Engineer: The target is a 3CxxC-type zinc finger protein from Halomonas: MHNTTFQKGMAYLSAAYGTELSRERLAVYWDQLAHMDDDAFLATVKTHVAAQPRFPAVSELREAYRQRCQPQACVHRLPRPRRVDEDNARRVLQNLKTQVRRPCP

The starting design is a 68-residue minibinder: SNAGGEPSDAMVPMMGVILLMATDEMIDEILADPEERRQGIRIARKIVRTSKLAEYREAARRFLRRAA

Where do they meet?

Analyst: Binder helix 1 lies against target M10, A11, S14, A15 and L26, a largely nonpolar helical patch. A binder loop and helix 4 meet the target stretch from E20 to R23, adding hydrogen bonds. All structures and binding outcomes here are computed, not measured.

Engineer: Does the pair A10Q and L53A disrupt the binder's association with the target?

Analyst: Yes, predicted association is disrupted. A10 in helix 1 rests on target A15, and loop residue L53 on target E20. The variant cannot be placed reliably, so neither replacement can be singled out. The starting design remains the incumbent.

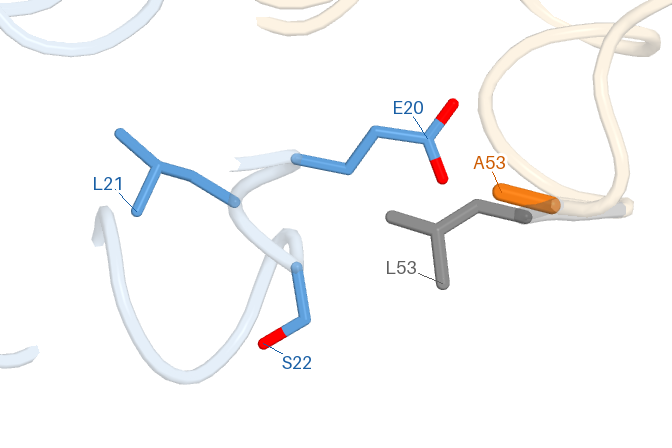
L53A beside target E20, L21 and S22, with the old side chain gray, the new one orange and target residues blue. Each close-up shows one of several predicted models, with close polar atoms joined by dashes; a bond that most other predictions lack is treated as absent in the text.

Engineer: Give a verdict on S51N with L53K: tighter, looser or the same?

Analyst: Much looser, by prediction. Both loop residues engage target E20, S51 through a hydrogen bond and L53 through packing. Lysine might seem a natural partner for glutamate, yet this pair yields no dependable pose.

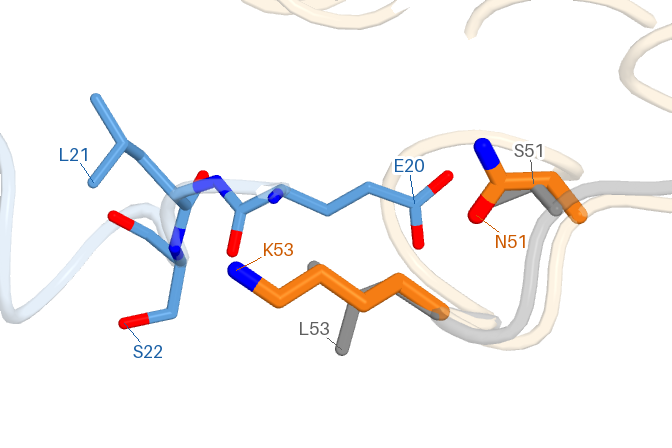
S51N and L53K overlaid near target E20, L21 and S22.

Engineer: Do M14W and E55W damage the interface?

Analyst: Yes, modelled binding suffers badly. M14 in helix 1 covers target A11 and A15, while E55 in helix 4 touches target S22 and hydrogen-bonds to the R23 backbone. Two tryptophans may be too bulky here, though their placement is uncertain.

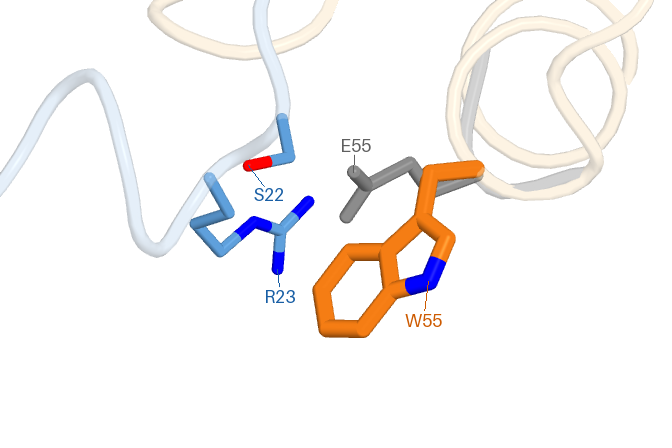
E55W overlaid beside target S22 and R23.

Engineer: Does a variant with L20Q and K52Y lose or gain affinity?

Analyst: It loses a great deal of predicted affinity. Binder L20 leans on target R23, and the K52 backbone hydrogen-bonds to target E20. Tyrosine could in principle keep a backbone bond, but no trustworthy pose emerges to show what changes.

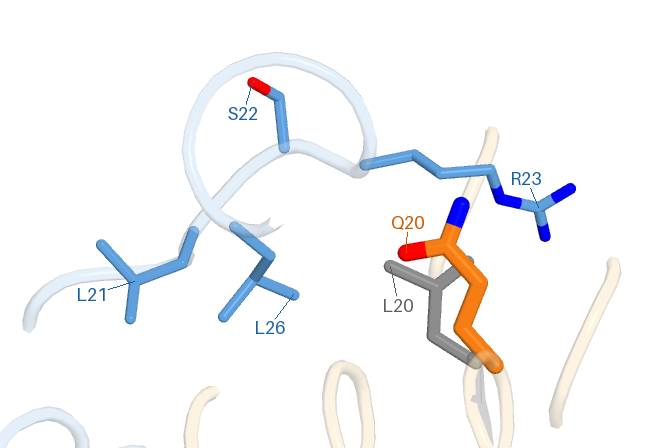
L20Q overlaid among target L21, S22, R23 and L26.

Engineer: Does V17L weaken or strengthen the binder's grip?

Analyst: It strengthens the predicted grip. Both side chains reach from helix 1 to target M10, A11, L21 and L26, so leucine's extra carbon plausibly fills this hydrophobic patch better. The pose shifts, and binder M21 loses target F6. The V17L design becomes the incumbent.

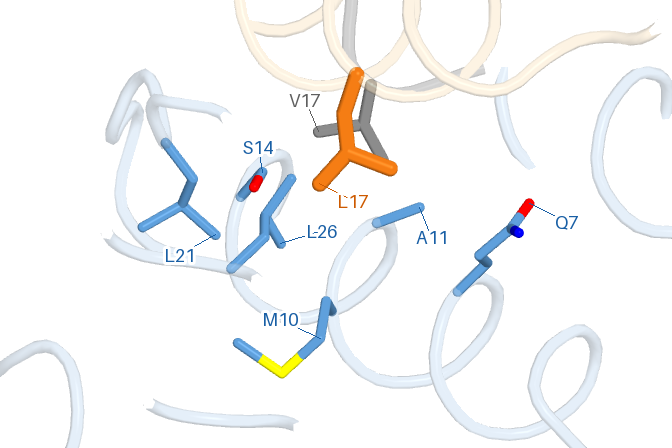
V17L among target M10, A11, L21 and L26, with the old binder superimposed.

Engineer: If the binder carries M14L, L17M and E55Y, does binding get stronger?

Analyst: No, it is expected to weaken sharply. This round alters two residues on the target's nonpolar patch, along with the one bonded to target R23. The new contacts are unresolved, so the loss belongs to the combination.

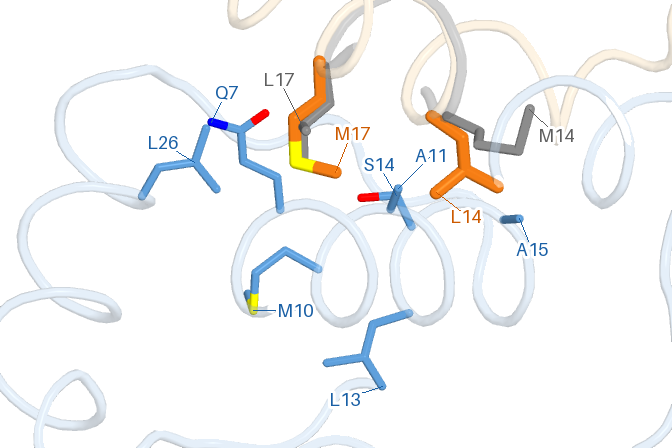
M14L and L17M overlaid near target M10, A11, A15 and L26.

Engineer: Do M14Y, M26W and E55N disrupt association?

Analyst: Yes, severely, in the prediction, which finds no reliable arrangement. Binder M26 in helix 2 has no consistent target contact. Suspicion therefore leans toward replacing M14, over target A11 and A15, or E55, beside target S22 and R23, but neither is isolated.

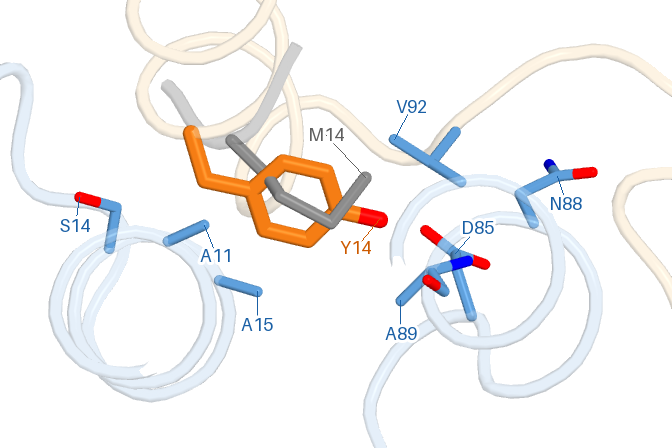
M14Y overlaid near target A11, S14 and A15.

Engineer: What is the verdict on M11R with L53I: tighter, looser or the same?

Analyst: Far looser, as modelled. Binder M11 in helix 1 makes no lasting contact, whereas the incumbent's L53 touches target E20 and S22. Isoleucine branches nearer the backbone and may suit that loop poorly, but without a credible pose the arginine is also suspect.

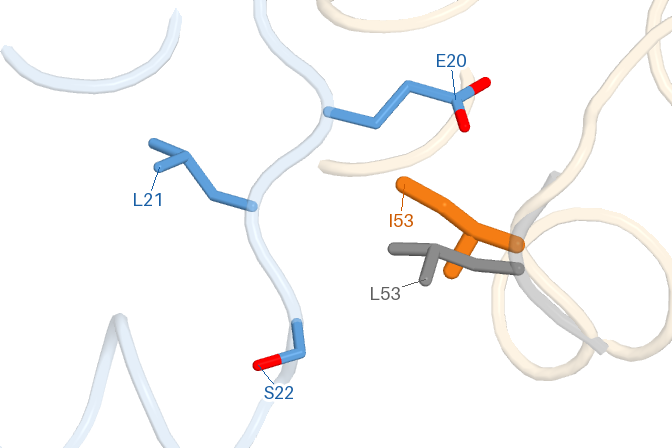
L53I overlaid against target E20, L21 and S22.

Engineer: Is the interface damaged by E36W with E55W?

Analyst: Yes, predicted binding suffers heavily, and the variant's position is unclear. E36 in helix 3 has no steady target partner. Replacing E55 removes a carboxylate beside target S22 and R23, which is the likelier cause.

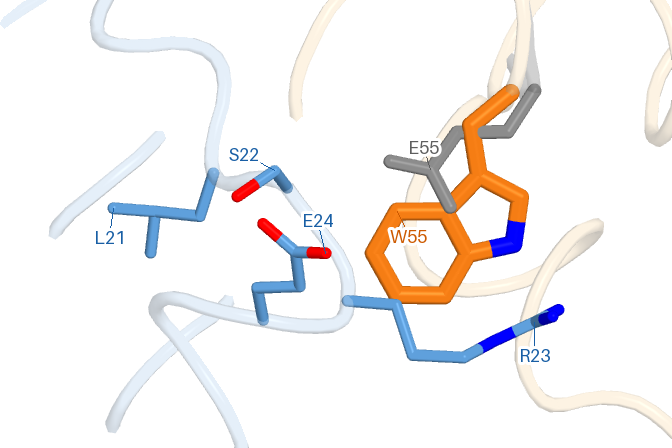
E55W overlaid near target S22, R23 and E24.

Engineer: With I18H, A32E and Q39N, is affinity lost or gained relative to the incumbent?

Analyst: Predicted affinity is gained. In helix 1, I18 only grazes target A11, whereas H18 sits against it, and binder L17 picks up target Q7. Positions 32 and 39, in helices 2 and 3, make no regular contact before or after. Histidine is a plausible but unproven contributor, and all three replacements carry forward.

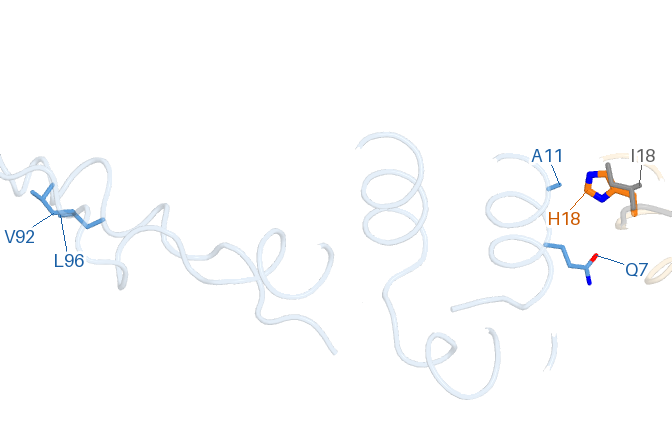
I18H with target Q7, A11, V92 and L96.

Engineer: Do V12A and L17V weaken or strengthen the grip?

Analyst: They greatly weaken the modelled grip, leaving no clear pose. Binder V12 merely brushes target E20, while L17 meets target Q7, M10 and L26. Returning to valine probably underfills that patch, in line with the earlier V17L round, although V12A may contribute.

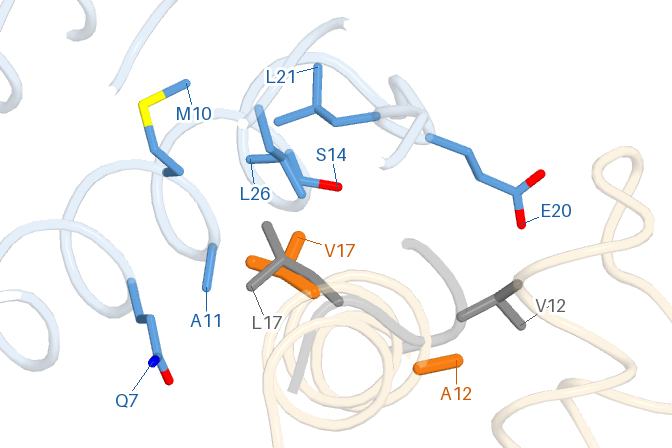
V12A and L17V with target Q7, M10, E20 and L26.

Engineer: If the binder carries L53N alone, does binding get stronger?

Analyst: No, computed binding becomes much weaker. Leucine lies against target E20 and S22, and the asparagine variant cannot be positioned with confidence. Asparagine is similar in size but polar, which suggests this loop position needs nonpolar surface despite its polar neighbours.

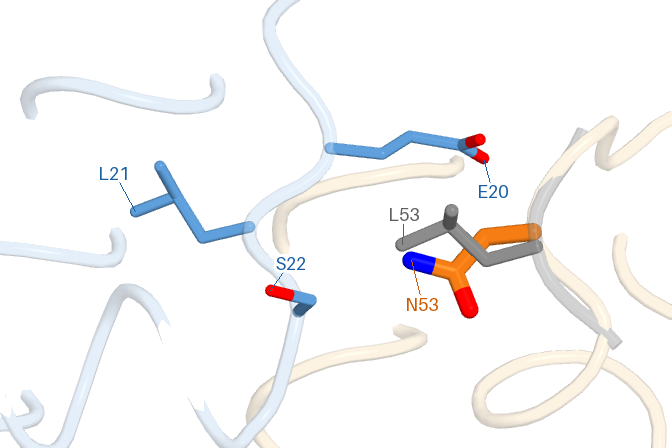
L53N overlaid beside target E20, L21 and S22.

Engineer: Does H18F disrupt association?

Analyst: Yes, predicted association is badly disrupted. Histidine contacts target A11, but phenylalanine finds no stable partner. The binder shifts, and its L17 loses target Q7. A flat ring alone is apparently not enough, so histidine's smaller size or polarity may matter.

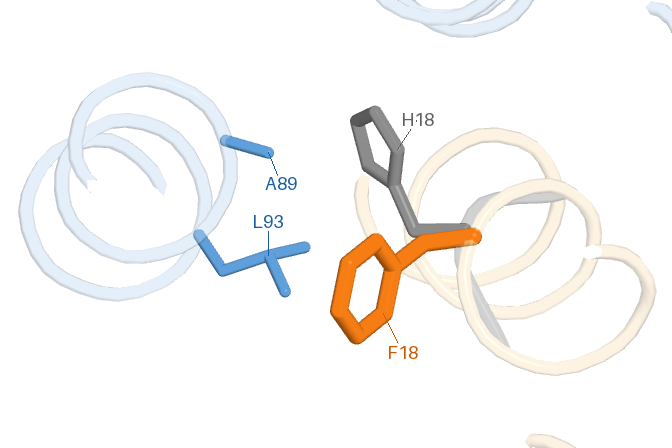
H18F with target A89 and L93, with the old binder superimposed.

Engineer: Give a verdict on L17P, E55Y and Y56N: tighter, looser or the same?

Analyst: Much looser in the prediction, with no settled pose. Proline tends to break helices, and here it replaces the leucine facing target Q7, M10 and L26. The other replacements change both helix 4 residues that hydrogen-bond to the target backbone, at R23 and L21. Any of the three could be costly.

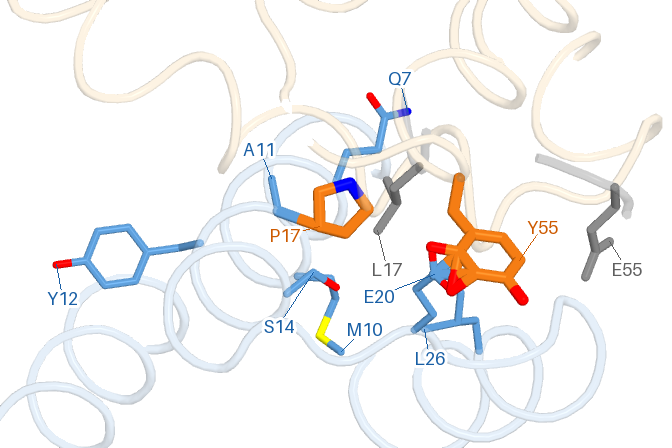
L17P and E55Y with target Q7, M10, E20 and L26.

Engineer: Does Y56H damage the interface?

Analyst: Yes, expected binding suffers greatly. Histidine keeps tyrosine's contact with target E20 and its hydrogen bond to the L21 backbone, but stops packing against L21. Binder A10, P13 and H18 also lose target A15, S14 and A11, respectively. The larger ring seems to help seat the whole binder.

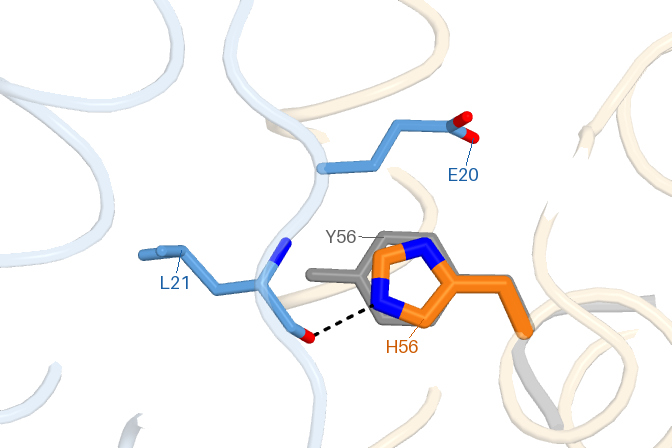
Y56H beside target E20 and L21.

Engineer: Does a variant with H18W, L20W and L53Y lose or gain affinity?

Analyst: It loses substantial computed affinity. Binder H18 meets target A11, L20 meets target R23, and L53 meets target E20 and S22. Larger rings at all three may crowd the interface, but there is no dependable structure to confirm that.

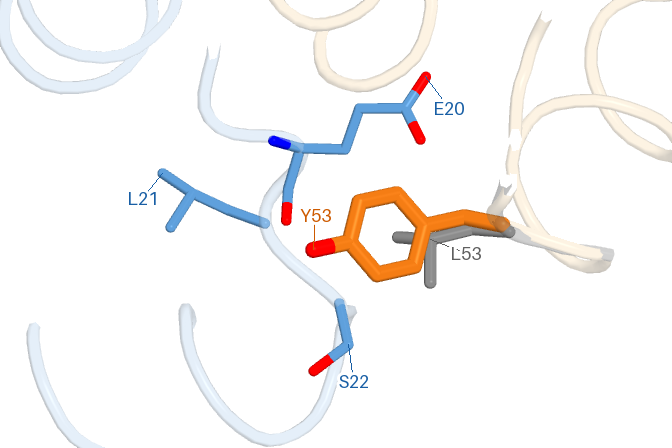
L53Y overlaid near target E20, L21 and S22.

Engineer: Is the grip weakened or strengthened by P13F with E36D?

Analyst: The predicted grip is greatly strengthened. P13 in helix 1 touches target S14, G18 and E20. Phenylalanine keeps those and adds target A15 and T19, plausibly because small alanine and glycine residues leave room for a broad ring. Binder E55 gains packing and a salt bridge with target R23, while A10 loses target A15 and L53 loses target S22. Position 36 still has no steady contact, so F13 is the likelier contributor, though it is not isolated. Both replacements join the incumbent.

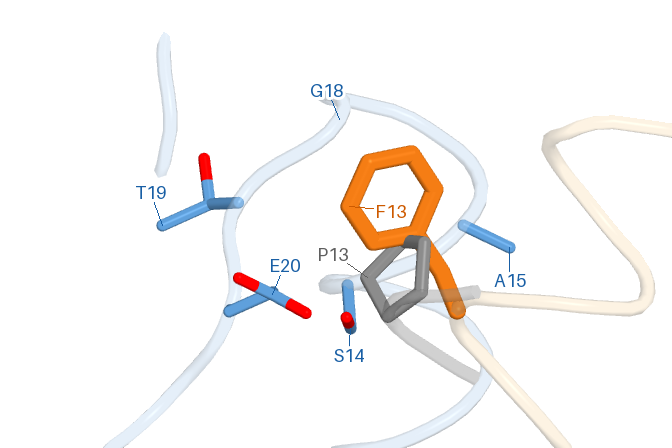
P13F against target S14, A15, G18, T19 and E20.

Engineer: If the binder carries A10L, L17M and H18W, does binding get stronger?

Analyst: No, it is predicted to weaken sharply, and the pose moves. Binder A10 skims target A15, whereas L10 meets target A11. M17 keeps target M10, A11 and L26 but drops Q7, and W18 trades target Q7 and A11 for A89. Binder F13 gains target A11 but loses G18 and T19, while M14 exchanges target A15 for K8. Added bulk on helix 1 may draw F13 away from the target loop.

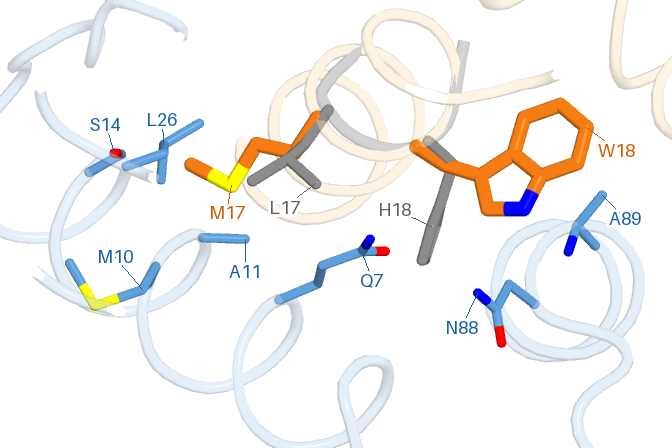
L17M and H18W near target Q7, M10, A11, L26 and A89, with the old binder superimposed.

Engineer: Which design comes out best overall?

Analyst: The one carrying P13F, V17L, I18H, A32E, E36D and Q39N, predicted to bind far better than the start: SNAGGEPSDAMVFMMGLHLLMATDEMIDEILEDPEDRRNGIRIARKIVRTSKLAEYREAARRFLRRAA

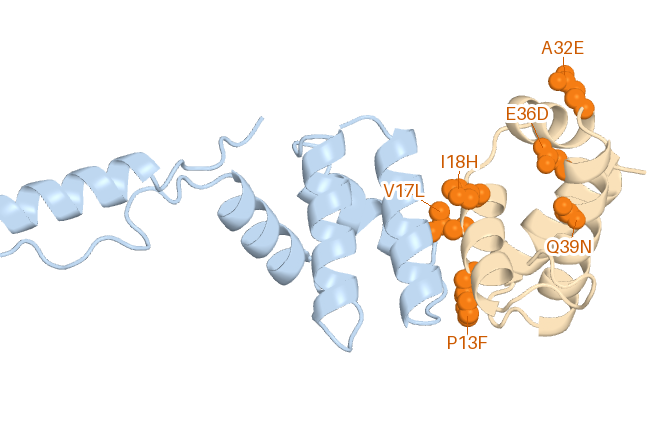
The whole final complex, with the target pale blue, the binder pale orange and side chains that differ from the start as orange spheres.

Engineer: What does this target want from a binder?

Analyst: On helix 1, the predictions favor leucine at 17 for the patch around target M10 and L26, a broad phenylalanine at 13 spanning target S14 to E20, and histidine at 18 beside target Q7 and A11. Binder M14, L20 and M21 supply the surrounding nonpolar packing.

Along target E20 to R23, they favor nonpolar leucine at 53 and tyrosine at 56, which both packs and hydrogen-bonds. The best design also keeps the S51 and K52 hydrogen bonds to target E20 and the acidic E55 beside target R23, though none of those three is varied alone.

They argue against phenylalanine at 18, asparagine at 53 and histidine at 56. Combinations that replace M14 or E55, or put tryptophan at 18, also fare poorly. Extra size appears useful only where it extends existing contacts without unseating the main ones nearby.